The target is a CoA-binding domain-containing protein from Bacteroidota: MNWTTLVIGASPNPARYSYLAVMQLQKHGYPVIALGQHEGTIGNIRIQTSWPEHIAVHTVSLYLHPRHQHLYRDKLLQLHPVRVIFNPGTENPELEAVLQQAGISVIEACTLVLLSTHQFETAGLNNK

The starting binder is an antibody Fv, numbered sequentially along each chain: VH: QVQLQQSGPRLVRPSQTLSLTCAISGDSITNIKSWNSWIRQSPSRGLEWLGRTRVPFPGDNKYAVSVESRITVNPDTSRNQFTLQLNSVTPEDTALYYCARGIVEGYDGELRFYWGQGTLVTVSS VL: QSALTQPASVSGSPGQSITISCTGTSSDVGRYNFFHWYQQHPDKAPKVLLYEDSTRSSGVSSRFSGSKSGNTASLTISGLQAEDQADYHCQSYTSSDLNVFGGGTKLTVL

Here is the predicted structure of the unmutated complex.
């Protein structure tokens, strides 16, 4: 199963939740791509400032204020991940509806809580 | 208002354990948007970060390499406080010790930094 | 012993501008890491002036500004005032999420 996770809004500040999310995803063995406004590093993972090209992504974890999310609408639709997680404070009913209509699973949840409670592989996903 | 109040001994003998407490008011130590640190200051070394804890993520403690074999930072959620334990102290551990707490407002909001009043600890026979 | 190098002292006259530098000693502590700046008056705890290279903490005068170029962060104080006389500390992070402080800079207002 490819669990590659794109974290949008990644920060090199260890105090920020997006930093911790990247670290915890990696600690749990999930491949992670960090996208942010500032180039930097999180552990051994480089934060890129350009959209990742030619890579399959299972989950997107959003750490962007809703006012900045419009920049990613078309890119998210083209990427077509299995799931998009709207972390607390990032909720966006309009974008959520657009993604749901495209067949993308959308959940409002804290990625860190999903990881720590072992729900990351089940939340918002259909089991066989 | 978030406030940090330190307590603990001011004199510790060599080879003993230095224990300091930092009590938090105005916010919960379990706030997942926060971290709690110990920092010390001496004329010879300036400010020296010792370590930190984030209570919702107990496996995510970090300690400075220089003290990692001797240090523990412990949260106490029932008392809304965190402690420093530094084992096997020597006179080189004599310093002004601060606790500090960082809080992030929202996921990309303002960082707020709070410091305790400081505790001068002397390690001497 | 610090991964961050600051000048030991700087001085300026009232009304002038001064800049305090803070340079990482490796490529991993610098360009890719945020820097924070603290002001410390005698017998007081440090307080944050700037975080994440250039963002002023709430209540900090616009006379304080920050920038970063390559592995060097800079704190600039314009329109120097007597109350700016203090110690100034920079802080950043290693790639393993350890905090590091510079040695501190004593600012004297002449």
């Amino acid at each position: 199963m490819n669990w590659t996770t794109l974290v949008i809004g990644a920060s090199p500040n260890p105090a920020r939740y997006s930093y911790l999310a990247v670290m915890q995803l990696q600690k749990h063995g999930y491949p992670v791509i960090a996208l942010g406004q500032h180039e930097g590093t999180i552990g051994n993972i480089r934060i890129q400032t350009s959209w990742p090209e030619h890579i399959a992504v299972h989950t997107v974890s959003l750490y962007l204020h809703p006012r900045h999310q419009h920049l990613y609408r078309d890119k998210l639709l083209q990427l077509h991940p299995v799931r998009v997680i709207f972390n607390p404070g990032t909720e966006n009913p309009e974008l959520e509806a657009v993604l749901q209509q495209a067949g993308i699973s959308v959940i409002e949840a804290c990625t860190l809580v999903l990881l720590s409670t072992h729900q990351f592989e089940t939340a918002g996903l259909n089991n066989k | 208002q978030v406030q940090l109040q330190q307590s603990g001994p001011r004199l510790v003998r060599p080879s003993q354990t230095l224990s300091l407490t930092c009590a938090i008011s105005g916010d919960s130590i379990t706030n997942i948007k926060s971290w709690n640190s110990w920092i010390r200051q001496s004329p010879s070394r300036g400010l020296e970060w010792l370590g930190r804890t984030r209570v919702p993520f107990p496996g995510d403690n970090k300690y400075a390499v220089s003290v990692e074999s001797r240090i523990t930072v412990n949260p106490d959620t029932s008392r809304n406080q965190f402690t420093l334990q530094l084992n096997s102290v020597t006179p080189e551990d004599t310093a002004l010790y601060y606790c500090a707490r960082g809080i992030v407002e929202g996921y990309d909001g303002e960082l707020r930094f709070y410091w305790g009043q400081g505790t001068l600890v002397t390690v001497s026979s | 012993q610090s991964a961050l190098t600051q000048p030991a002292s700087v001085s300026g006259s009232p009304g002038q501008s001064i800049t305090i530098s803070c340079t990482g000693t490796s490529s991993d502590v610098g360009r890719y890491n945020f820097f924070h700046w603290y002001q410390q008056h005698p017998d007081k705890a440090p307080k944050v002036l700037l975080y994440e290279d250039s963002t002023r903490s709430s209540g900090v005068s616009s006379r304080f500004s920050g920038s970063k170029s390559g592995n060097t962060a800079s704190l600039t104080i314009s329109g120097l005032q007597a109350e700016d006389q203090a110690d100034y500390h920079c802080q950043s992070y290693t790639s393993s999420d350890l905090n590091v402080f510079g040695g501190g800079t004593k600012l004297t207002v002449l």

The target site spans the loop from Ser11 to Arg16, the helical Tyr17, Tyr19 and Leu20, and surfaces around Glu39, His65, Pro88 and Leu112. All structures and all effects on binding described here are computed, not measured.

The first candidate combines heavy D60G in CDR-H2 with light S95D in CDR-L3. Neither original residue has assignable contacts, because the starting design cannot be placed reliably on the target. The pair is a predicted loss for binding. Placement remains uncertain, so contacts offer no explanation, and the start stays the incumbent, the best design so far.

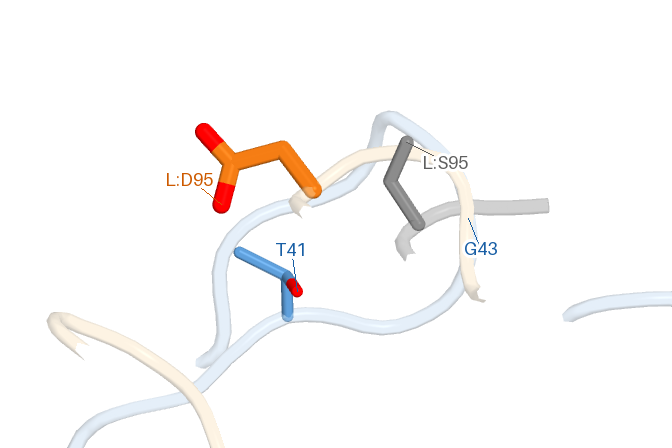
Light S95D is shown near target Thr41 and Gly43, with the old side chain gray, the new one orange and target residues blue. Dashes in these pictures mark polar contacts in a single prediction; a bond that most other predictions lack is treated as absent in the text.

The second candidate pairs heavy I32F in CDR-H1 with light D97G in CDR-L3, again with no prior contacts to consult. The substitutions are predicted to boost binding greatly, and both are carried forward. In the resulting well-defined pose, heavy Phe32 lies against target Tyr17 and hydrogen-bonds to it through its own backbone, while light Gly97 grazes target Pro14 and Tyr19. Aromatic packing, removal of a poorly placed charge, or both may be responsible.

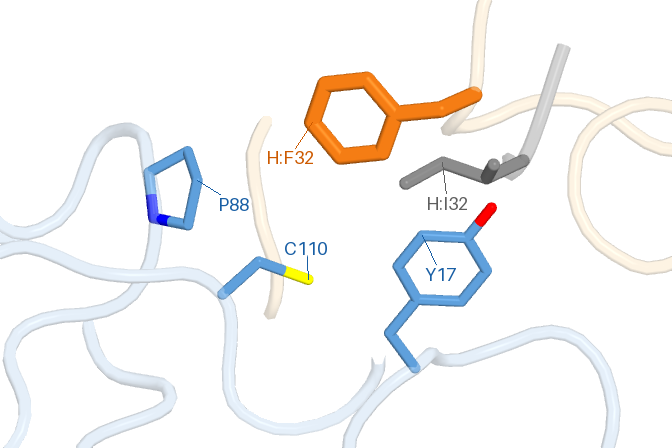
Heavy I32F is shown with target Tyr17, Pro88 and Cys110.

Heavy F32G is next combined with heavy Y107R in CDR-H3. Heavy Phe32 rests on target Tyr17. Heavy Tyr107 nestles among target Tyr17, Tyr63, Asn87, Pro88 and Thr90, with hydrogen bonds to the Pro88 backbone and from its own backbone to target Arg16. This candidate is expected to grip far more loosely than the incumbent. No reliable pose remains, plausibly because neither glycine nor a flexible, charged arginine replaces an aromatic ring.

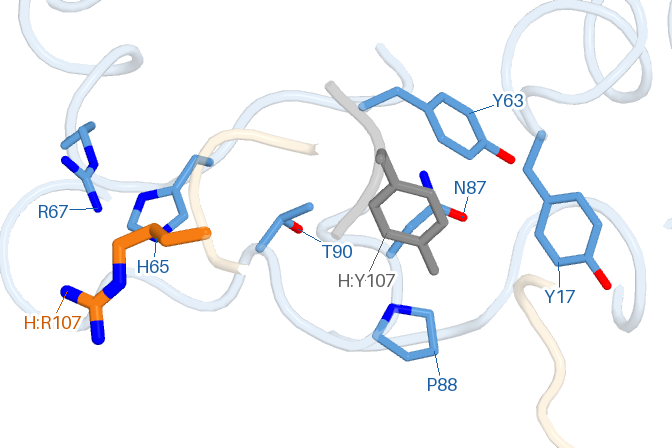
Heavy Y107R is overlaid on the earlier pose, among target residues including Tyr17, Tyr63 and Pro88.

Another candidate joins heavy F32E to light E52T in CDR-L2. The phenylalanine contacts target Tyr17, and light Glu52 forms a hydrogen bond with target Asn13 and a salt bridge with target Arg16. With these substitutions, the Fv becomes a much weaker binder in the prediction. Its position is unresolved. Exchanging a ring for a charge and removing a salt bridge could each contribute.

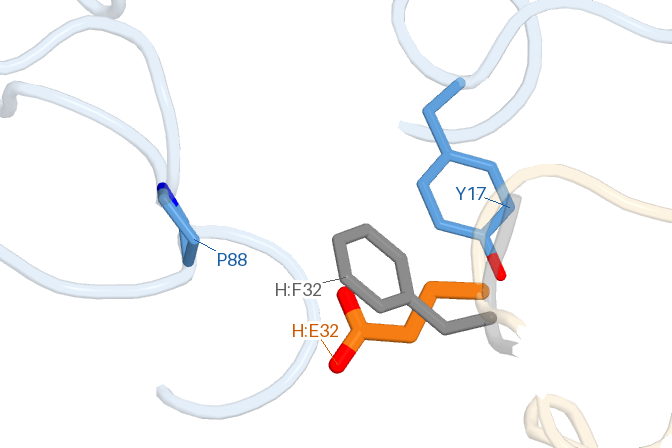
Heavy F32E is overlaid on the earlier pose beside target Tyr17 and Pro88.

Heavy D60I and heavy L111K replace an aspartate that brushes target Leu20 and a CDR-H3 leucine that leans on target Arg16. Together they are a large computed loss for binding. The Fv adopts a different pose, with heavy Ile60 against target Val82 and heavy Lys111 lacking a stable partner. Repulsion between the lysine and Arg16 may disfavor the original arrangement, although neither substitution is tested alone.

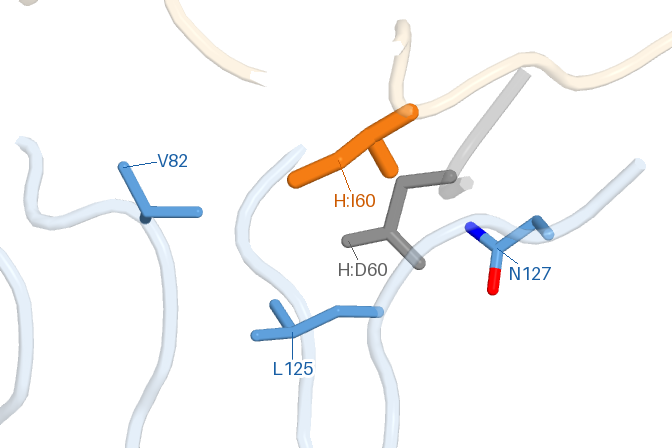
Heavy D60I is shown near target Val82, Leu125 and Asn127, with the old binder superimposed on the new pose.

The next candidate carries heavy D108G in CDR-H3 and light Y32N in CDR-L1. Heavy Asp108 contacts target Leu64 and His65, hydrogen-bonding to the His65 backbone and to target His68. Light Tyr32 covers target Glu39, Gly40 and Thr41 and pairs backbone to backbone with Thr41. The changes are predicted to reduce binding sharply. No dependable pose emerges, perhaps because both chains give up a foothold at once.

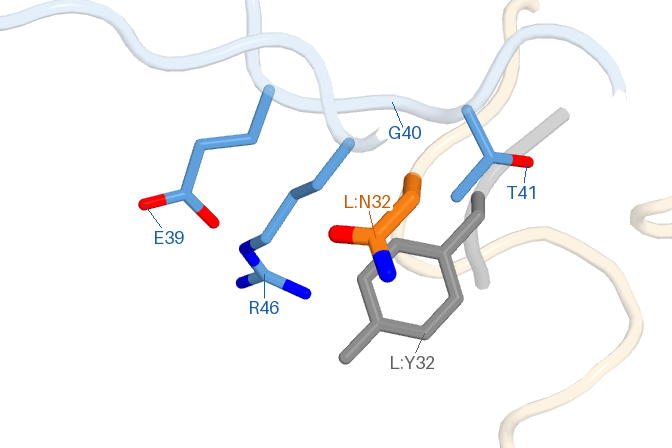
Light Y32N is shown with target Glu39, Gly40, Thr41 and Arg46.

Heavy P56A in CDR-H2 is tested alongside heavy D108Y. The proline only skims target Tyr17, whereas the aspartate bonds to target His65 and His68. The modelled grip is far looser than the incumbent's, and the Fv cannot be placed with confidence. As with glycine at heavy position 108, loss of a compact, charged hydrogen-bond acceptor is a plausible cause, but the proline substitution may share the cost.

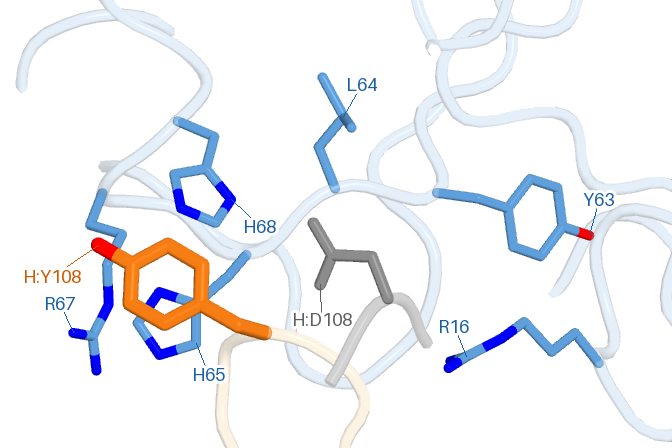
Heavy D108Y is overlaid on the earlier pose, near target residues including Leu64, His65 and His68.

Light S96N alone alters a CDR-L3 serine in marginal contact with target Tyr19. The Fv is predicted to become neither a tighter nor a weaker binder, and the incumbent stands. Asparagine makes the same glancing contact, suggesting that this side chain contributes little.

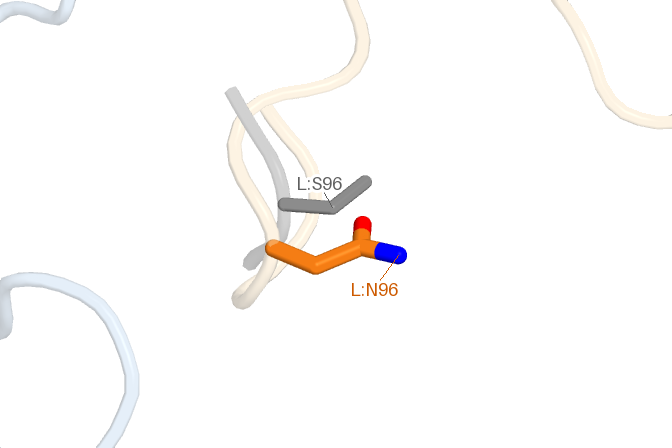
Light S96N is shown with no target residue close enough to draw.

Heavy P56F and heavy D60S change residues that lightly touch target Tyr17 and Leu20, respectively. The pair is a predicted gain for binding and joins the incumbent. Heavy Ser60 now sits against Leu20, while heavy Phe56 has no persistent target contact. Nearby, heavy Arg54 moves its hydrogen bond from the backbone of target Pro14 to that of Ala15. A small neutral residue probably suits the leucine better than a carboxylate does, though the phenylalanine could act by reshaping the loop.

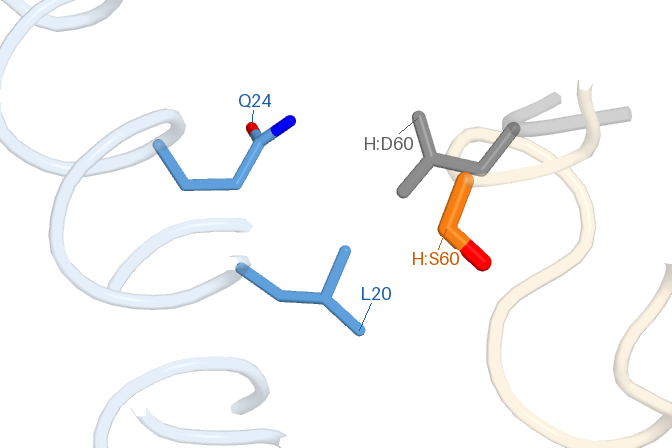
Heavy D60S is shown with target Leu20 and Gln24.

Heavy Y107I with light E52S replaces the tyrosine lodged among target Tyr17, Tyr63 and Pro88, and the glutamate engaging target Asn13 and Arg16. The computed effect is to reduce binding steeply, leaving no trustworthy pose. Isoleucine lacks the ring and hydroxyl, and serine lacks the charge and reach, so either may account for the decline.

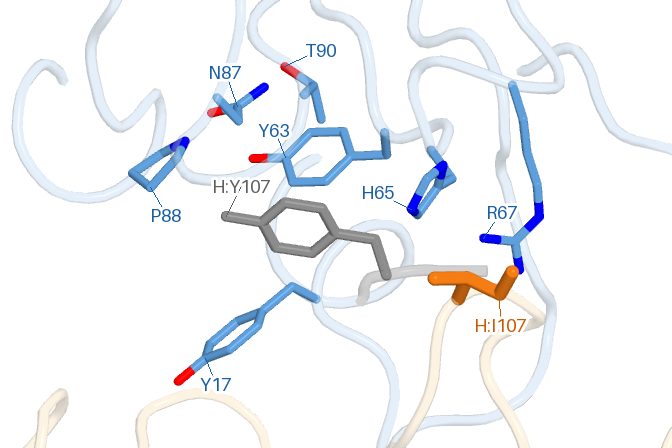
Heavy Y107I is overlaid on the earlier pose, among target residues including Tyr63, Asn87 and Pro88.

Heavy Y107S and light Y32G exchange the same heavy-chain tyrosine and the light-chain tyrosine over target Glu39 to Thr41, which in this incumbent also contacts and hydrogen-bonds to target Arg46. The candidate is expected to hold the target much more loosely. The pose shifts: heavy Ser107 merely grazes target His65 and Gly89, and light Gly32 keeps only the backbone bond to Thr41. Heavy Arg54 and heavy Ser60 also lose packing, suggesting that one or both rings help seat the wider interface.

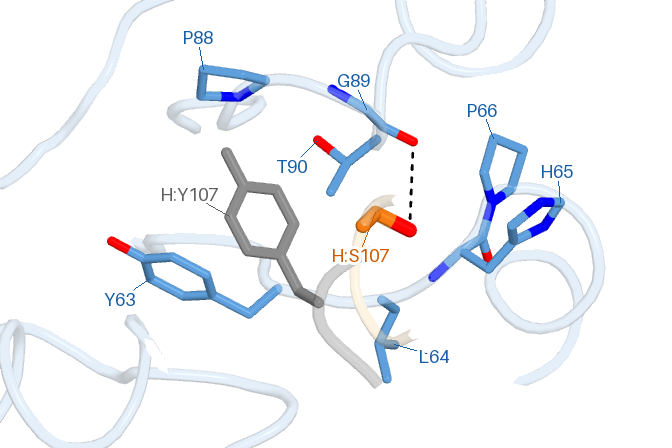
Heavy Y107S is shown with target residues including His65, Pro88 and Gly89.

Heavy K33F changes a CDR-H1 lysine that just reaches target Tyr17. With this single substitution, the Fv becomes a tighter predicted binder and the new incumbent. Heavy Phe33 packs against Tyr17, probably offering its ring a better-matched surface than lysine does. Elsewhere, heavy Arg52 gains contact with target Pro14 and Ala15, and heavy Glu105 forms a salt bridge with target Arg67.

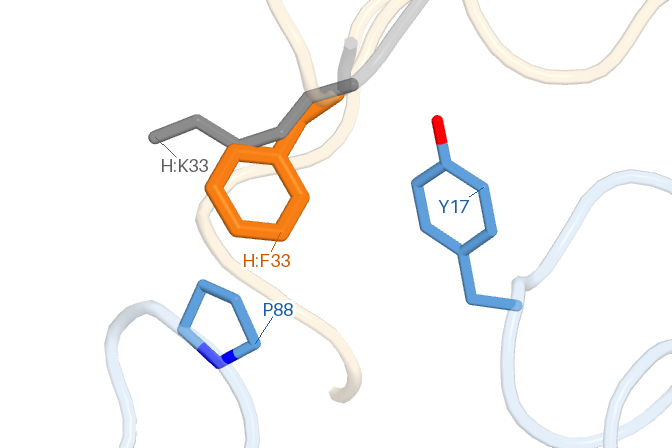
Heavy K33F is shown with target Tyr17 and Pro88.

Heavy F32H alters the neighboring phenylalanine, which provides packing and a backbone hydrogen bond to target Tyr17. The substitution is a modelled loss for binding. Histidine keeps both interactions, but heavy Arg52 loses its packing with target Pro14 and Ala15, as does heavy Arg54 with Tyr17. The local contacts do not explain the result, though a smaller, more polar ring may seat the adjacent loop less well.

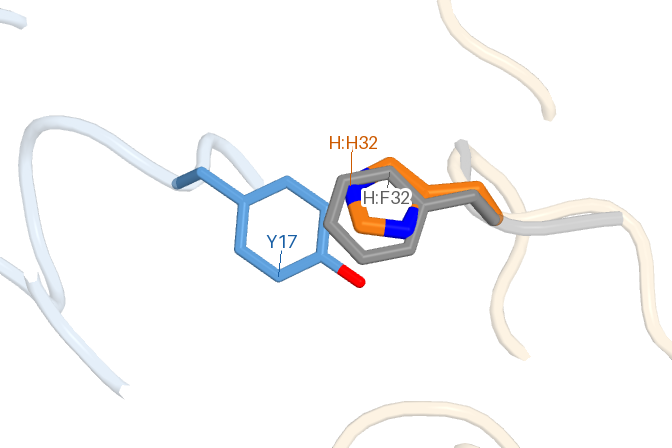
Heavy F32H is shown beside target Tyr17.

Heavy R54V replaces the CDR-H2 arginine that lies along target Ala15 and Tyr17 and hydrogen-bonds to the Ala15 backbone. It is predicted to reduce binding severely. The Fv docks differently, with heavy Val54 against target Val113. Valine has neither arginine's length nor its side-chain donors, which likely help hold the incumbent's pose.

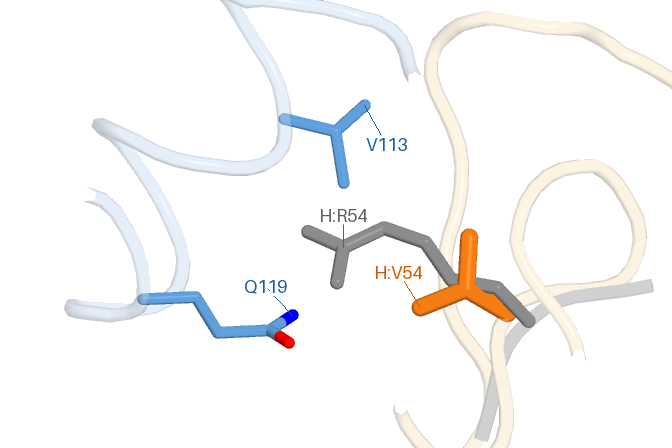
Heavy R54V is shown near target Val113 and Gln119, with the old binder superimposed on the new pose.

Light S96A removes the hydroxyl from the serine at the edge of target Tyr19. The candidate is expected to grip about as tightly as the incumbent and is not retained. Alanine, like asparagine, only brushes Tyr19, consistent with a tolerant peripheral position.

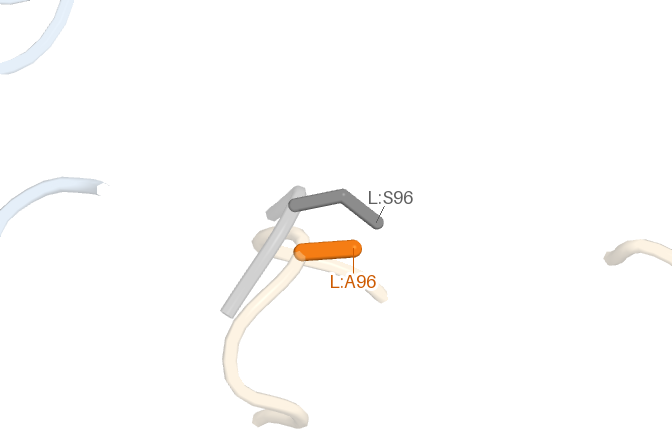
Light S96A is shown with no target residue within drawing range.

The best design carries heavy I32F, K33F, P56F and D60S with light D97G. It has a confidently modelled interface and far better predicted binding than the start.

Its sequence is: VH: QVQLQQSGPRLVRPSQTLSLTCAISGDSITNFFSWNSWIRQSPSRGLEWLGRTRVFFPGSNKYAVSVESRITVNPDTSRNQFTLQLNSVTPEDTALYYCARGIVEGYDGELRFYWGQGTLVTVSS VL: QSALTQPASVSGSPGQSITISCTGTSSDVGRYNFFHWYQQHPDKAPKVLLYEDSTRSSGVSSRFSGSKSGNTASLTISGLQAEDQADYHCQSYTSSGLNVFGGGTKLTVL

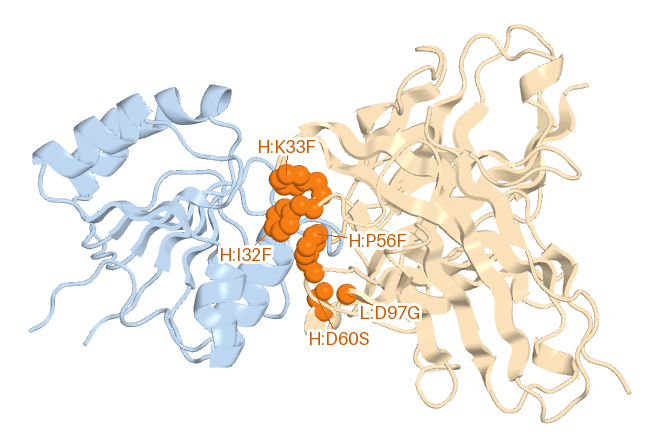
The final complex shows the target in pale blue and the binder in pale orange, with side chains that differ from the start as orange spheres.

Against this target, the predictions favor aromatic side chains around target Tyr17: phenylalanine at heavy positions 32 and 33, and tyrosine at heavy 107 extending toward target Pro88. They also favor arginine at heavy 54, whose long side chain reaches the backbone of target Ala15. Single substitutions support the preferences at heavy 32, 33 and 54, while the others rest on paired changes and modelled contacts.

Around this core, the favored design places acidic residues at light 52 for target Asn13 and Arg16, and at heavy 108 for target His65 and His68. It keeps tyrosine at light 32 over the target's Glu39 loop and leucine at heavy 111 against Arg16, with small neutral residues at heavy 60 and light 97. Light 96 accepts serine, asparagine or alanine. The predictions argue against replacing the contacting rings with small or charged residues, removing either acidic anchor, shortening heavy Arg54 to valine, or adding positive charge beside target Arg16.